# Mutating a nanobody against pyridoxal phosphate homeostasis protein

The target is a bacterial pyridoxal phosphate homeostasis protein: MSGSVAERLASVRERVAAACARAGRPVESVTLVAVSKLKPADLIREAYAAGQRDFGENYAQELRDKAAELEDLEGLRWHAIGALQTNKVKYVARAAGAFHALDRLEVARELSKRREGAPPLPVYVEVNVGGESTKSGRRPTRSASSWMRSAPCRPPGGGADGAAAPTEEEARARADFQALRELARVHGLPGLSMGTTHDFEWAIEEGATVVRVGTAIFGERALKSP

The starting nanobody, numbered sequentially along its chain: DVQLVESGGGLVQAGGSLRLSCAASGFDFGYFDMYWGRQAPGKGREWVSFIMYNGRYIAYASSVKGRFTISRDNAKNTLYLQMNNLKPEDTALYYCAKFNGGHINPLKDSWGQGTQVTVSS

Backbone model:
Amino acid sequence: MSGSVAERLASVRERVAAACARAGRPVESVTLVAVSKLKPADLIREAYAAGQRDFGENYAQELRDKAAELEDLEGLRWHAIGALQTNKVKYVARAAGAFHALDRLEVARELSKRREGAPPLPVYVEVNVGGESTKSGRRPTRSASSWMRSAPCRPPGGGADGAAAPTEEEARARADFQALRELARVHGLPGLSMGTTHDFEWAIEEGATVVRVGTAIFGERALKSP
Amino acid sequence: DVQLVESGGGLVQAGGSLRLSCAASGFDFGYFDMYWGRQAPGKGREWVSFIMYNGRYIAYASSVKGRFTISRDNAKNTLYLQMNNLKPEDTALYYCAKFNGGHINPLKDSWGQGTQVTVSS
């Protein structure tokens, strides 16, 4: 994994654009969220200088701290993408522009309470299509969808040129994305937050509206120790 | 410098319609969520309608839902509010605002000077 954050971000955006083109979708139909968990604020500033505005944070207090530190970066939009305990809602309720891991009514109620007097926070209901745990979501608004890891396939006609058939891994990921898309369709939800570093191109081809990419942008380095 | 210039207000009879426009400059409009707010005489400011930077999330205050429509044209750096079936309680100074993150905050958001809407019975 080489290159600056700016170079990696540009590479990821080219891959997003290429996936959109393969799917017959405009590039603006997909929001790229740069997952910055455990990364220093300086890397976020570098990505911002390269045009990135949407950043994802898994941990509520880290999101709050970064939002305060980086408040000079106008137009930066924070996405709370990790599971949220009720007692941590206060850290994200007024700092985040979207919440991607709604899994309980109690969290939804606390978010609404903390945002009294403001527009409703866009939320995505978390659904686990490949797992065992309950994921039956309650939709607080018309813009909610669940995020998950899964992708589907768009064969570009490459079989004649030696392009391989989809692997078992790709086929499984696409099936999961298709299941999530169908669930969102049945419930009238327009947003699909699905696809990460390893499968976001497949997710886009299956209709993702938000993809969450960390490692491909920021590398694998953790935050420096204090 | 951020500039937000509202237009399209005026006097209208109850049941009538108005379309407000907000011309934005001094910032990259397509990267910012925007909203309309209003302030009636002797009352506090309230948000009316909100639209995400890419237009994919829209919210309305309950008092205007079904009657007002927010939209944006990022190529023209313009925010709109179509107001139908106006009522006397819609009388207020209407302003557009650049949302600076997290939640609506009149002290941190950038505002226009507003356009007056007056609805007579």

All structures and binding effects described here were predicted by computation, not measured.

## Round 1: Y57->W and G101->T

In the starting binder, Y57 in CDR2 rested against target P122, while G101 in CDR3 only grazed target R94. The double mutant ranked better and became the parent sequence.

In a shifted pose, W57 spread across target P120, L121, P122 and M148, and binder A59 reached P120. T101 hydrogen-bonded to the backbone of target L76 and touched G97. Either the broader ring or the new hydroxyl could have helped.

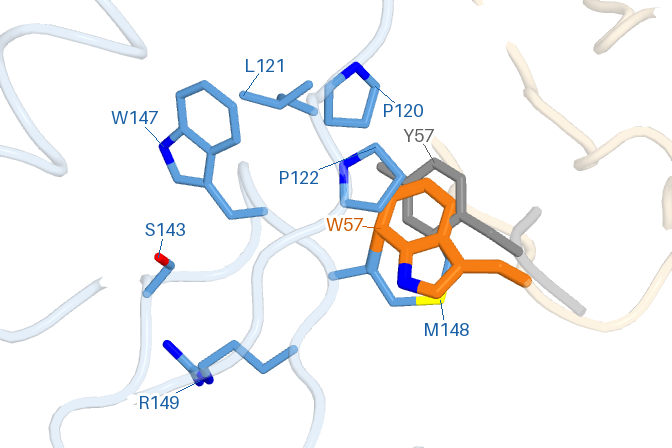
Y57->W near target P120, L121, P122 and M148, with the old side chain gray, the new one orange and target residues blue. The close-ups each come from a single predicted structure, whose polar contacts are dashed; the text goes by what most predictions agree on, which may be fewer bonds.

## Round 2: W57->Y and P106->A

W57 covered target P120 to P122 and M148, and P106 in CDR3 brushed target R94. The ranking hardly moved, so the parent sequence was kept.

Y57 retained only target P122, A106 had no stable partner, and binder R56 reached target T209. Tryptophan's extra reach seemed dispensable, which pointed indirectly to T101 as the useful mutation in round 1.

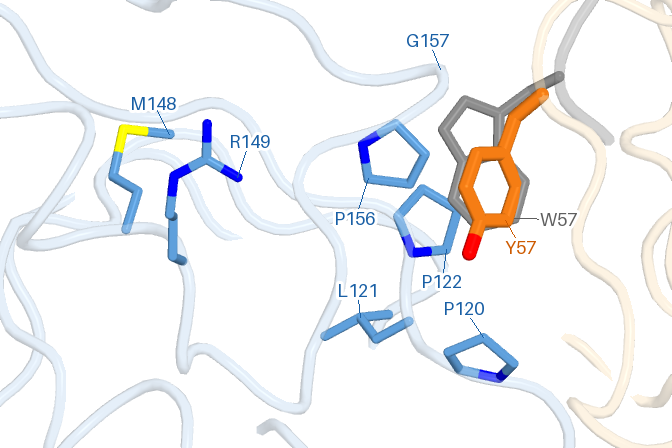
W57->Y beside target P120, L121, P122 and M148.

## Round 3: A59->R and H103->Q

A59 in CDR2 sat against target P120, and H103 in CDR3 against target E71. Predicted affinity decreased, and neither mutation was retained.

R59 kept target P120 and added S145, but Q103 only skimmed target E71 and R94, and binder W57 lost target M148. Weaker CDR3 packing or a long, charged neighbor for W57 may have been responsible.

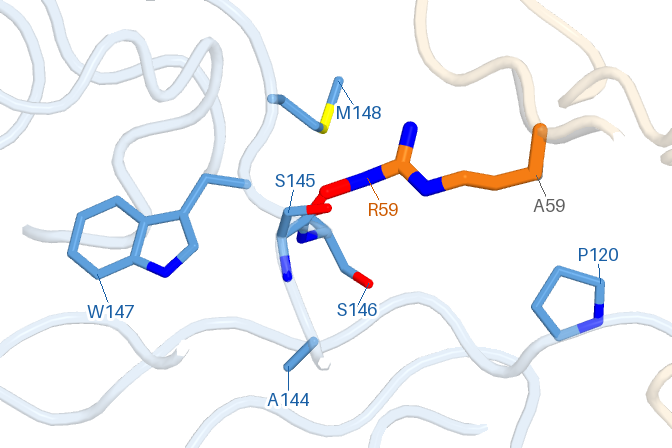
A59->R with target P120, S145 and M148.

## Round 4: F32->Y and Y35->H

In CDR1, F32 lay against target E74 and G75, and Y35 against target P119. The variant ranked far lower and was dropped.

Y32 gained hydrogen bonds to target E74 and the G75 backbone, and H35 still touched P119. However, binder W57 left target P120 and L121 for R149 and P190, while P120 traded binder A59 for F50. Disturbed packing along the prolines may have outweighed the added hydrogen bonds.

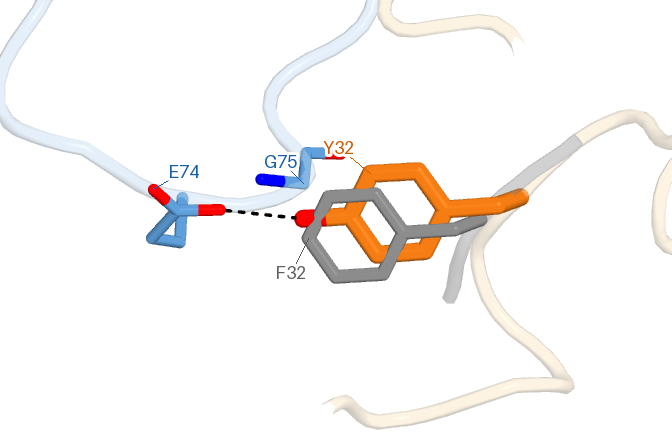
F32->Y next to target E74 and G75.

## Round 5: F50->I and G102->E

F50 in CDR2 contacted target P119, and G102 in CDR3 shared a backbone hydrogen bond with target A95. The predicted effect was strongly negative, and the parent sequence stayed.

The variant could not be placed reliably, so contacts offered no explanation. Possible causes were removing a ring from target P119 and bringing a negative charge near target E71.

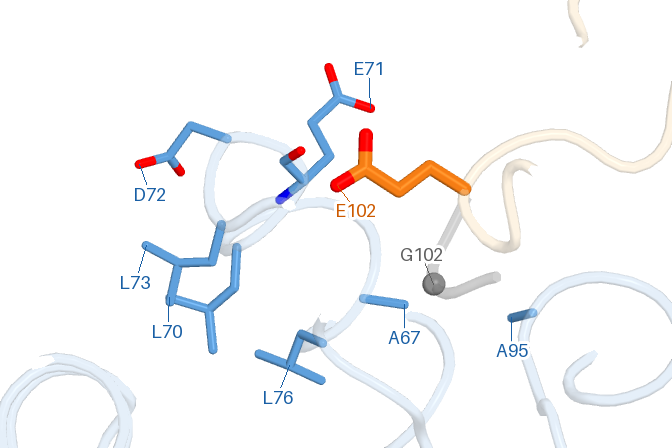
G102->E, with the variant overlaid on the parent's pose, near target E71, L76 and A95.

## Round 6: F32->S and P106->Y

The F32 ring covered target E74 and G75, whereas P106 scarcely reached target R94. This pair ranked worse and was set aside.

Y106 did settle against target R94, but S32 managed only a glancing contact with target R77. The added CDR3 packing perhaps failed to repay the loss in CDR1.

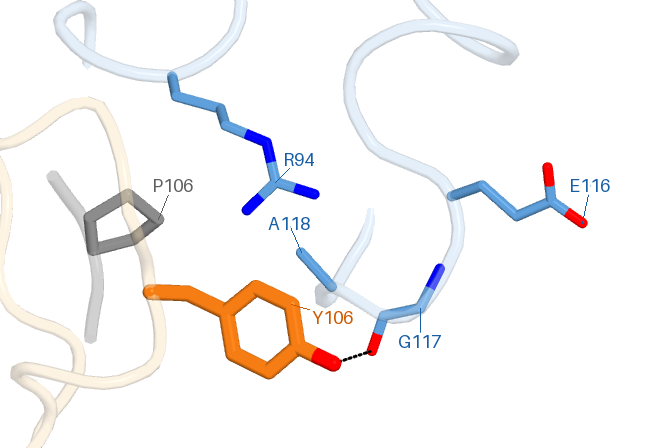
P106->Y near target R94 and A118.

## Round 7: Y53->E and G102->I

Y53 in CDR2 leaned on target R77, and G102 was hydrogen-bonded to the backbone of target A95. With both replaced, predicted affinity decreased, leaving the parent sequence unchanged.

E53 formed a salt bridge with target R77 but also approached the negatively charged D54. I102 touched target E71 and L76 in place of the A95 bond, and binder Y31 lost its backbone hydrogen bond to R77. Charge repulsion and lost backbone bonding were both plausible costs.

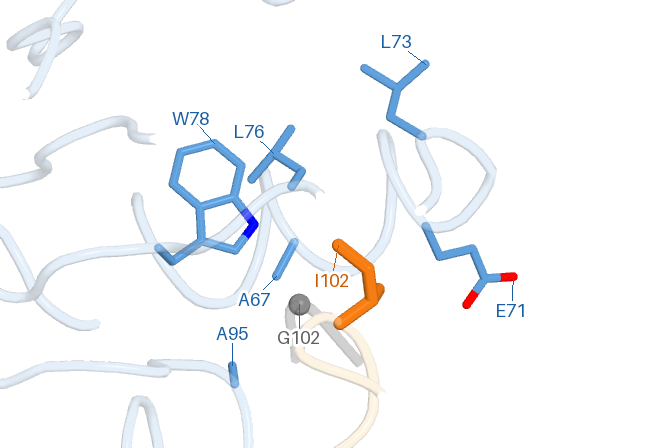
G102->I among target E71, L76 and A95.

## Round 8: T101->G and K108->F

T101 bonded to the backbone of target L76 and touched G97, while K108 in CDR3 had no consistent target contact. The result ranked far worse and was discarded.

G101 only brushed target R94 to A96, F108 found no lasting partner, and binder W57 lost target M148. Losing threonine's hydrogen bond was the simplest explanation, although F108 could have affected the loop indirectly.

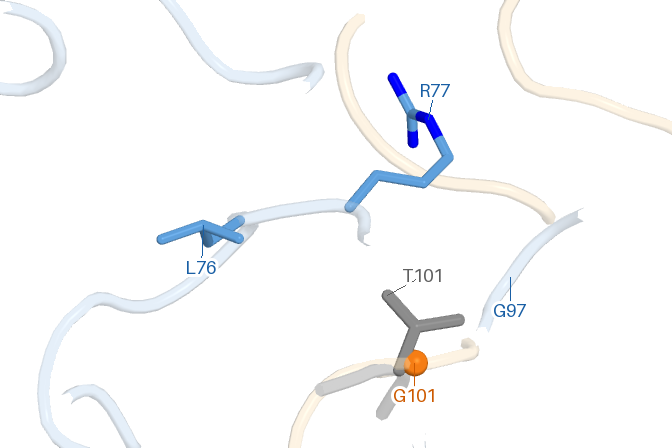
T101->G beside target L76, R77 and G97.

## Round 9: G102->Y and P106->E

G102 paired with the backbone of target A95, and P106 lay at the edge of target R94. The predicted effect was negative, so neither mutation was carried forward.

Y102 lacked the backbone bond and made only faint contacts, while E106 engaged nothing steadily. Binder L107 gained target A118, and binder W57 lost target L121. Three different replacements of G102 had now accompanied losses, suggesting that glycine's size or flexibility mattered, though none was tested alone.

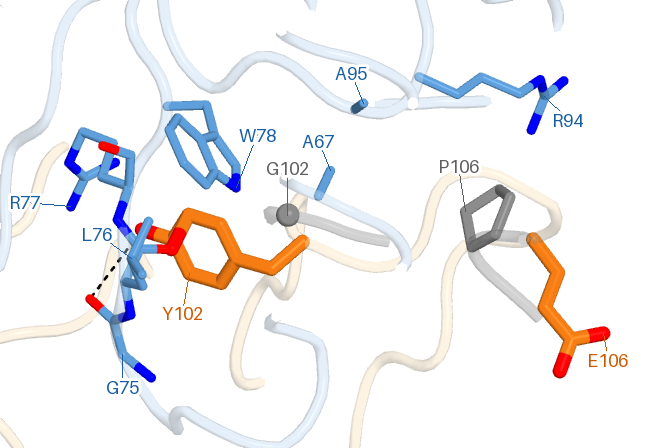
G102->Y and P106->E with target L76, W78, R94 and A95.

## Round 10: R56->Y and F99->W

R56 in CDR2 hydrogen-bonded to the backbone of target E28 and touched S29, and F99 in CDR3 rested on target P119. Predicted affinity was essentially unchanged, and the parent sequence remained.

Y56 only grazed target E28, S29 and P190, while W99 extended over target R115, A118 and P119. Binder T101 lost its bond to target L76, and W57 its contact with target M148. Gains and losses may have cancelled.

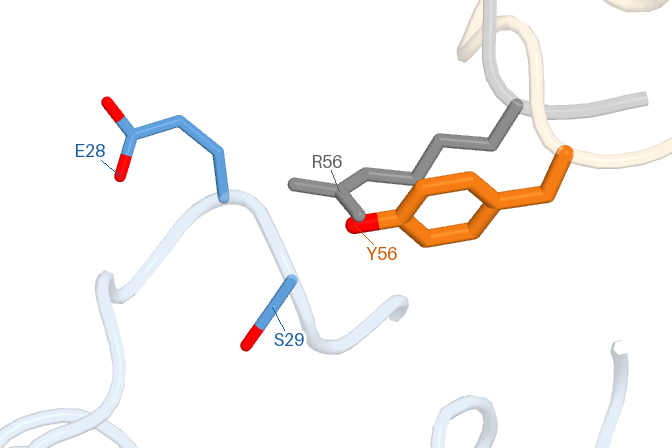
R56->Y near target E28 and S29.

## Round 11: Y35->D and P106->G

Y35 lay against target P119, and P106 made marginal contact with target R94. The mutant ranked far below the parent sequence and was not kept.

No dependable pose emerged, so any reason is conjecture. Aspartate would put a charge beside a nonpolar proline, and glycine could loosen CDR3. Since P106->A had been tolerated in round 2, Y35->D was the likelier cause.

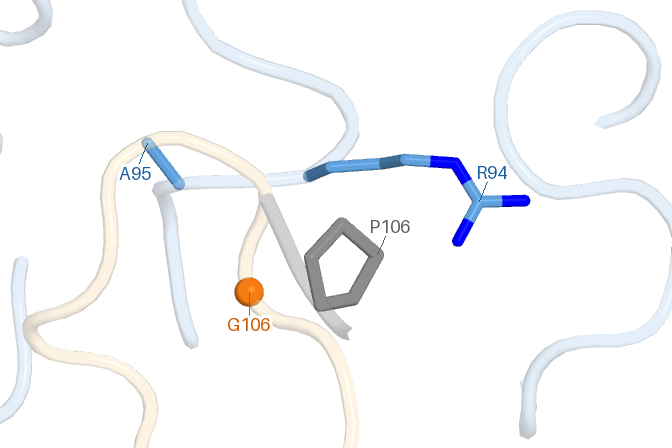
P106->G near target R94 and A95, with the variant superimposed on the parent's pose.

## Round 12: Y31->P and A59->F

Y31 in CDR1 touched target R53 and made a backbone hydrogen bond to target R77, while A59 met target P120. The variant ranked about level with the parent sequence, which was retained.

P31, which has no backbone NH to donate, lost the bond and only skimmed R77. F59 reached target P120, P122 and R149, while binder W57 exchanged target P120 and L121 for Y124. New CDR2 packing may have offset a weaker CDR1.

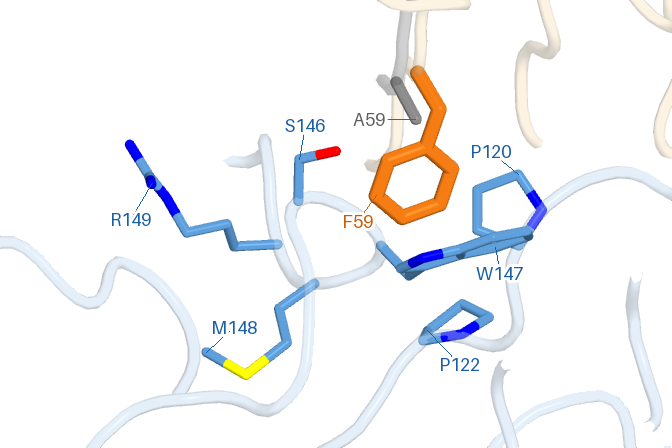
A59->F alongside target P120, P122 and R149.

## Round 13: R56->F and W57->F

R56 engaged target E28 and S29, and W57 spanned target P120 to P122 and M148. Predicted affinity increased greatly, and this variant became the parent sequence.

F56 occupied a different patch, target P190, G191 and T209, while F57 still covered P120 to P122. Binder Y31 gained hydrogen bonds to the backbones of target R53 and G75, plus packing against R77. Meanwhile, target E74 lost its contact with binder F32 and its salt bridge with binder K98, and target E71 lost binder H103.

Two nonpolar rings probably suited these proline-containing surfaces. Tyrosine at 56 had not settled there in round 10, so its hydroxyl or the different accompanying residues may have mattered.

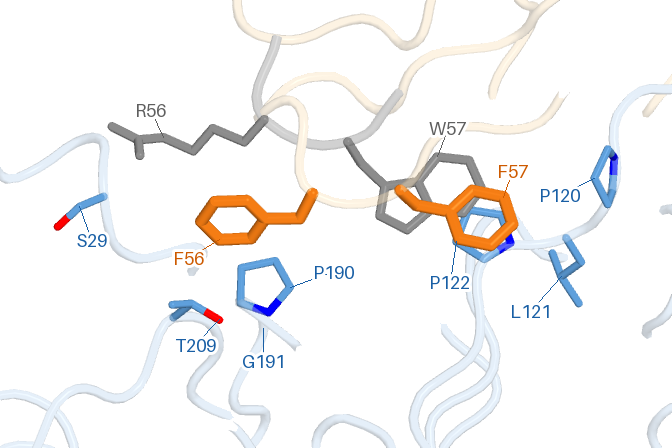
R56->F and W57->F with target P120, L121, P122, P190, G191 and T209.

## Round 14: F56->N and T101->G

F56 rested on target P190, G191 and T209, and T101 now bonded to the backbones of target G75 and L76 and touched R77. Predicted affinity decreased sharply, and both mutations were rejected.

The pose moved, leaving N56 barely reaching target E28 and G101 grazing target L76 and R77. Binder Y31 lost its recent gains, although binder F32 and K98 recovered target E74. Two anchors had probably been removed together, and their shares could not be separated.

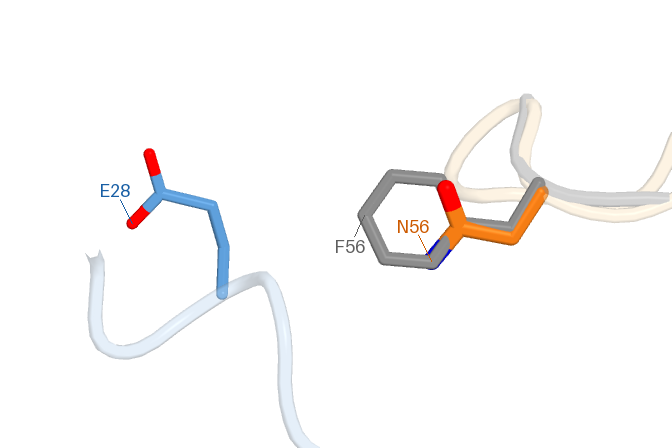
F56->N near target E28, with the parent binder overlaid on the new pose.

## The best design and what the predictions favor

The round 13 variant ranked highest, far above the start, and carried R56->F, Y57->F and G101->T: DVQLVESGGGLVQAGGSLRLSCAASGFDFGYFDMYWGRQAPGKGREWVSFIMYNGFFIAYASSVKGRFTISRDNAKNTLYLQMNNLKPEDTALYYCAKFNTGHINPLKDSWGQGTQVTVSS

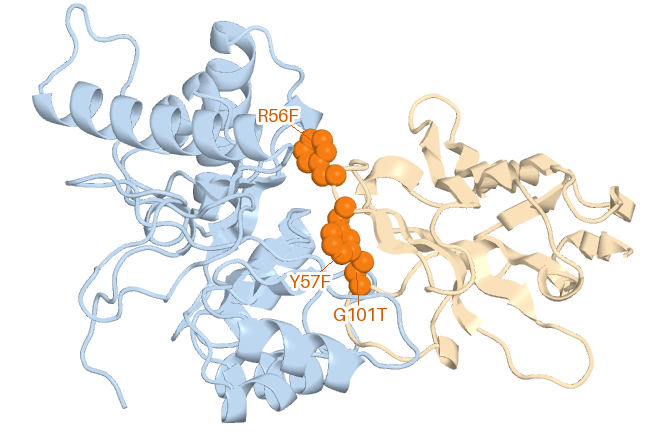
The final complex, with the target pale blue, the binder pale orange and side chains that differ from the start as orange spheres.

The predictions favor aromatic cover for the target's prolines. Binder Y35, W47, F50 and F99 surrounded target P119, F57 lay along target P120 to P122, and F56 reached target P190. The best design had phenylalanine at both 56 and 57, although neither was tested alone.

They also favor hydrogen bonds to the target's backbone. The small hydroxyl-bearing side chain of binder T101 served target G75 and L76, binder Y31 served target R53 and G75, and binder I104 paired with target R94. Glycine appeared preferable at binder position 102.

Judging from paired mutations, the predictions argue against shrinking the aromatics at binder positions 32, 35 and 50, removing T101, adding bulk at 102, or placing acidic residues beside target P119 or D54. Salt bridges were a poor guide: a variant that gained one ranked lower, and the best design gave one up.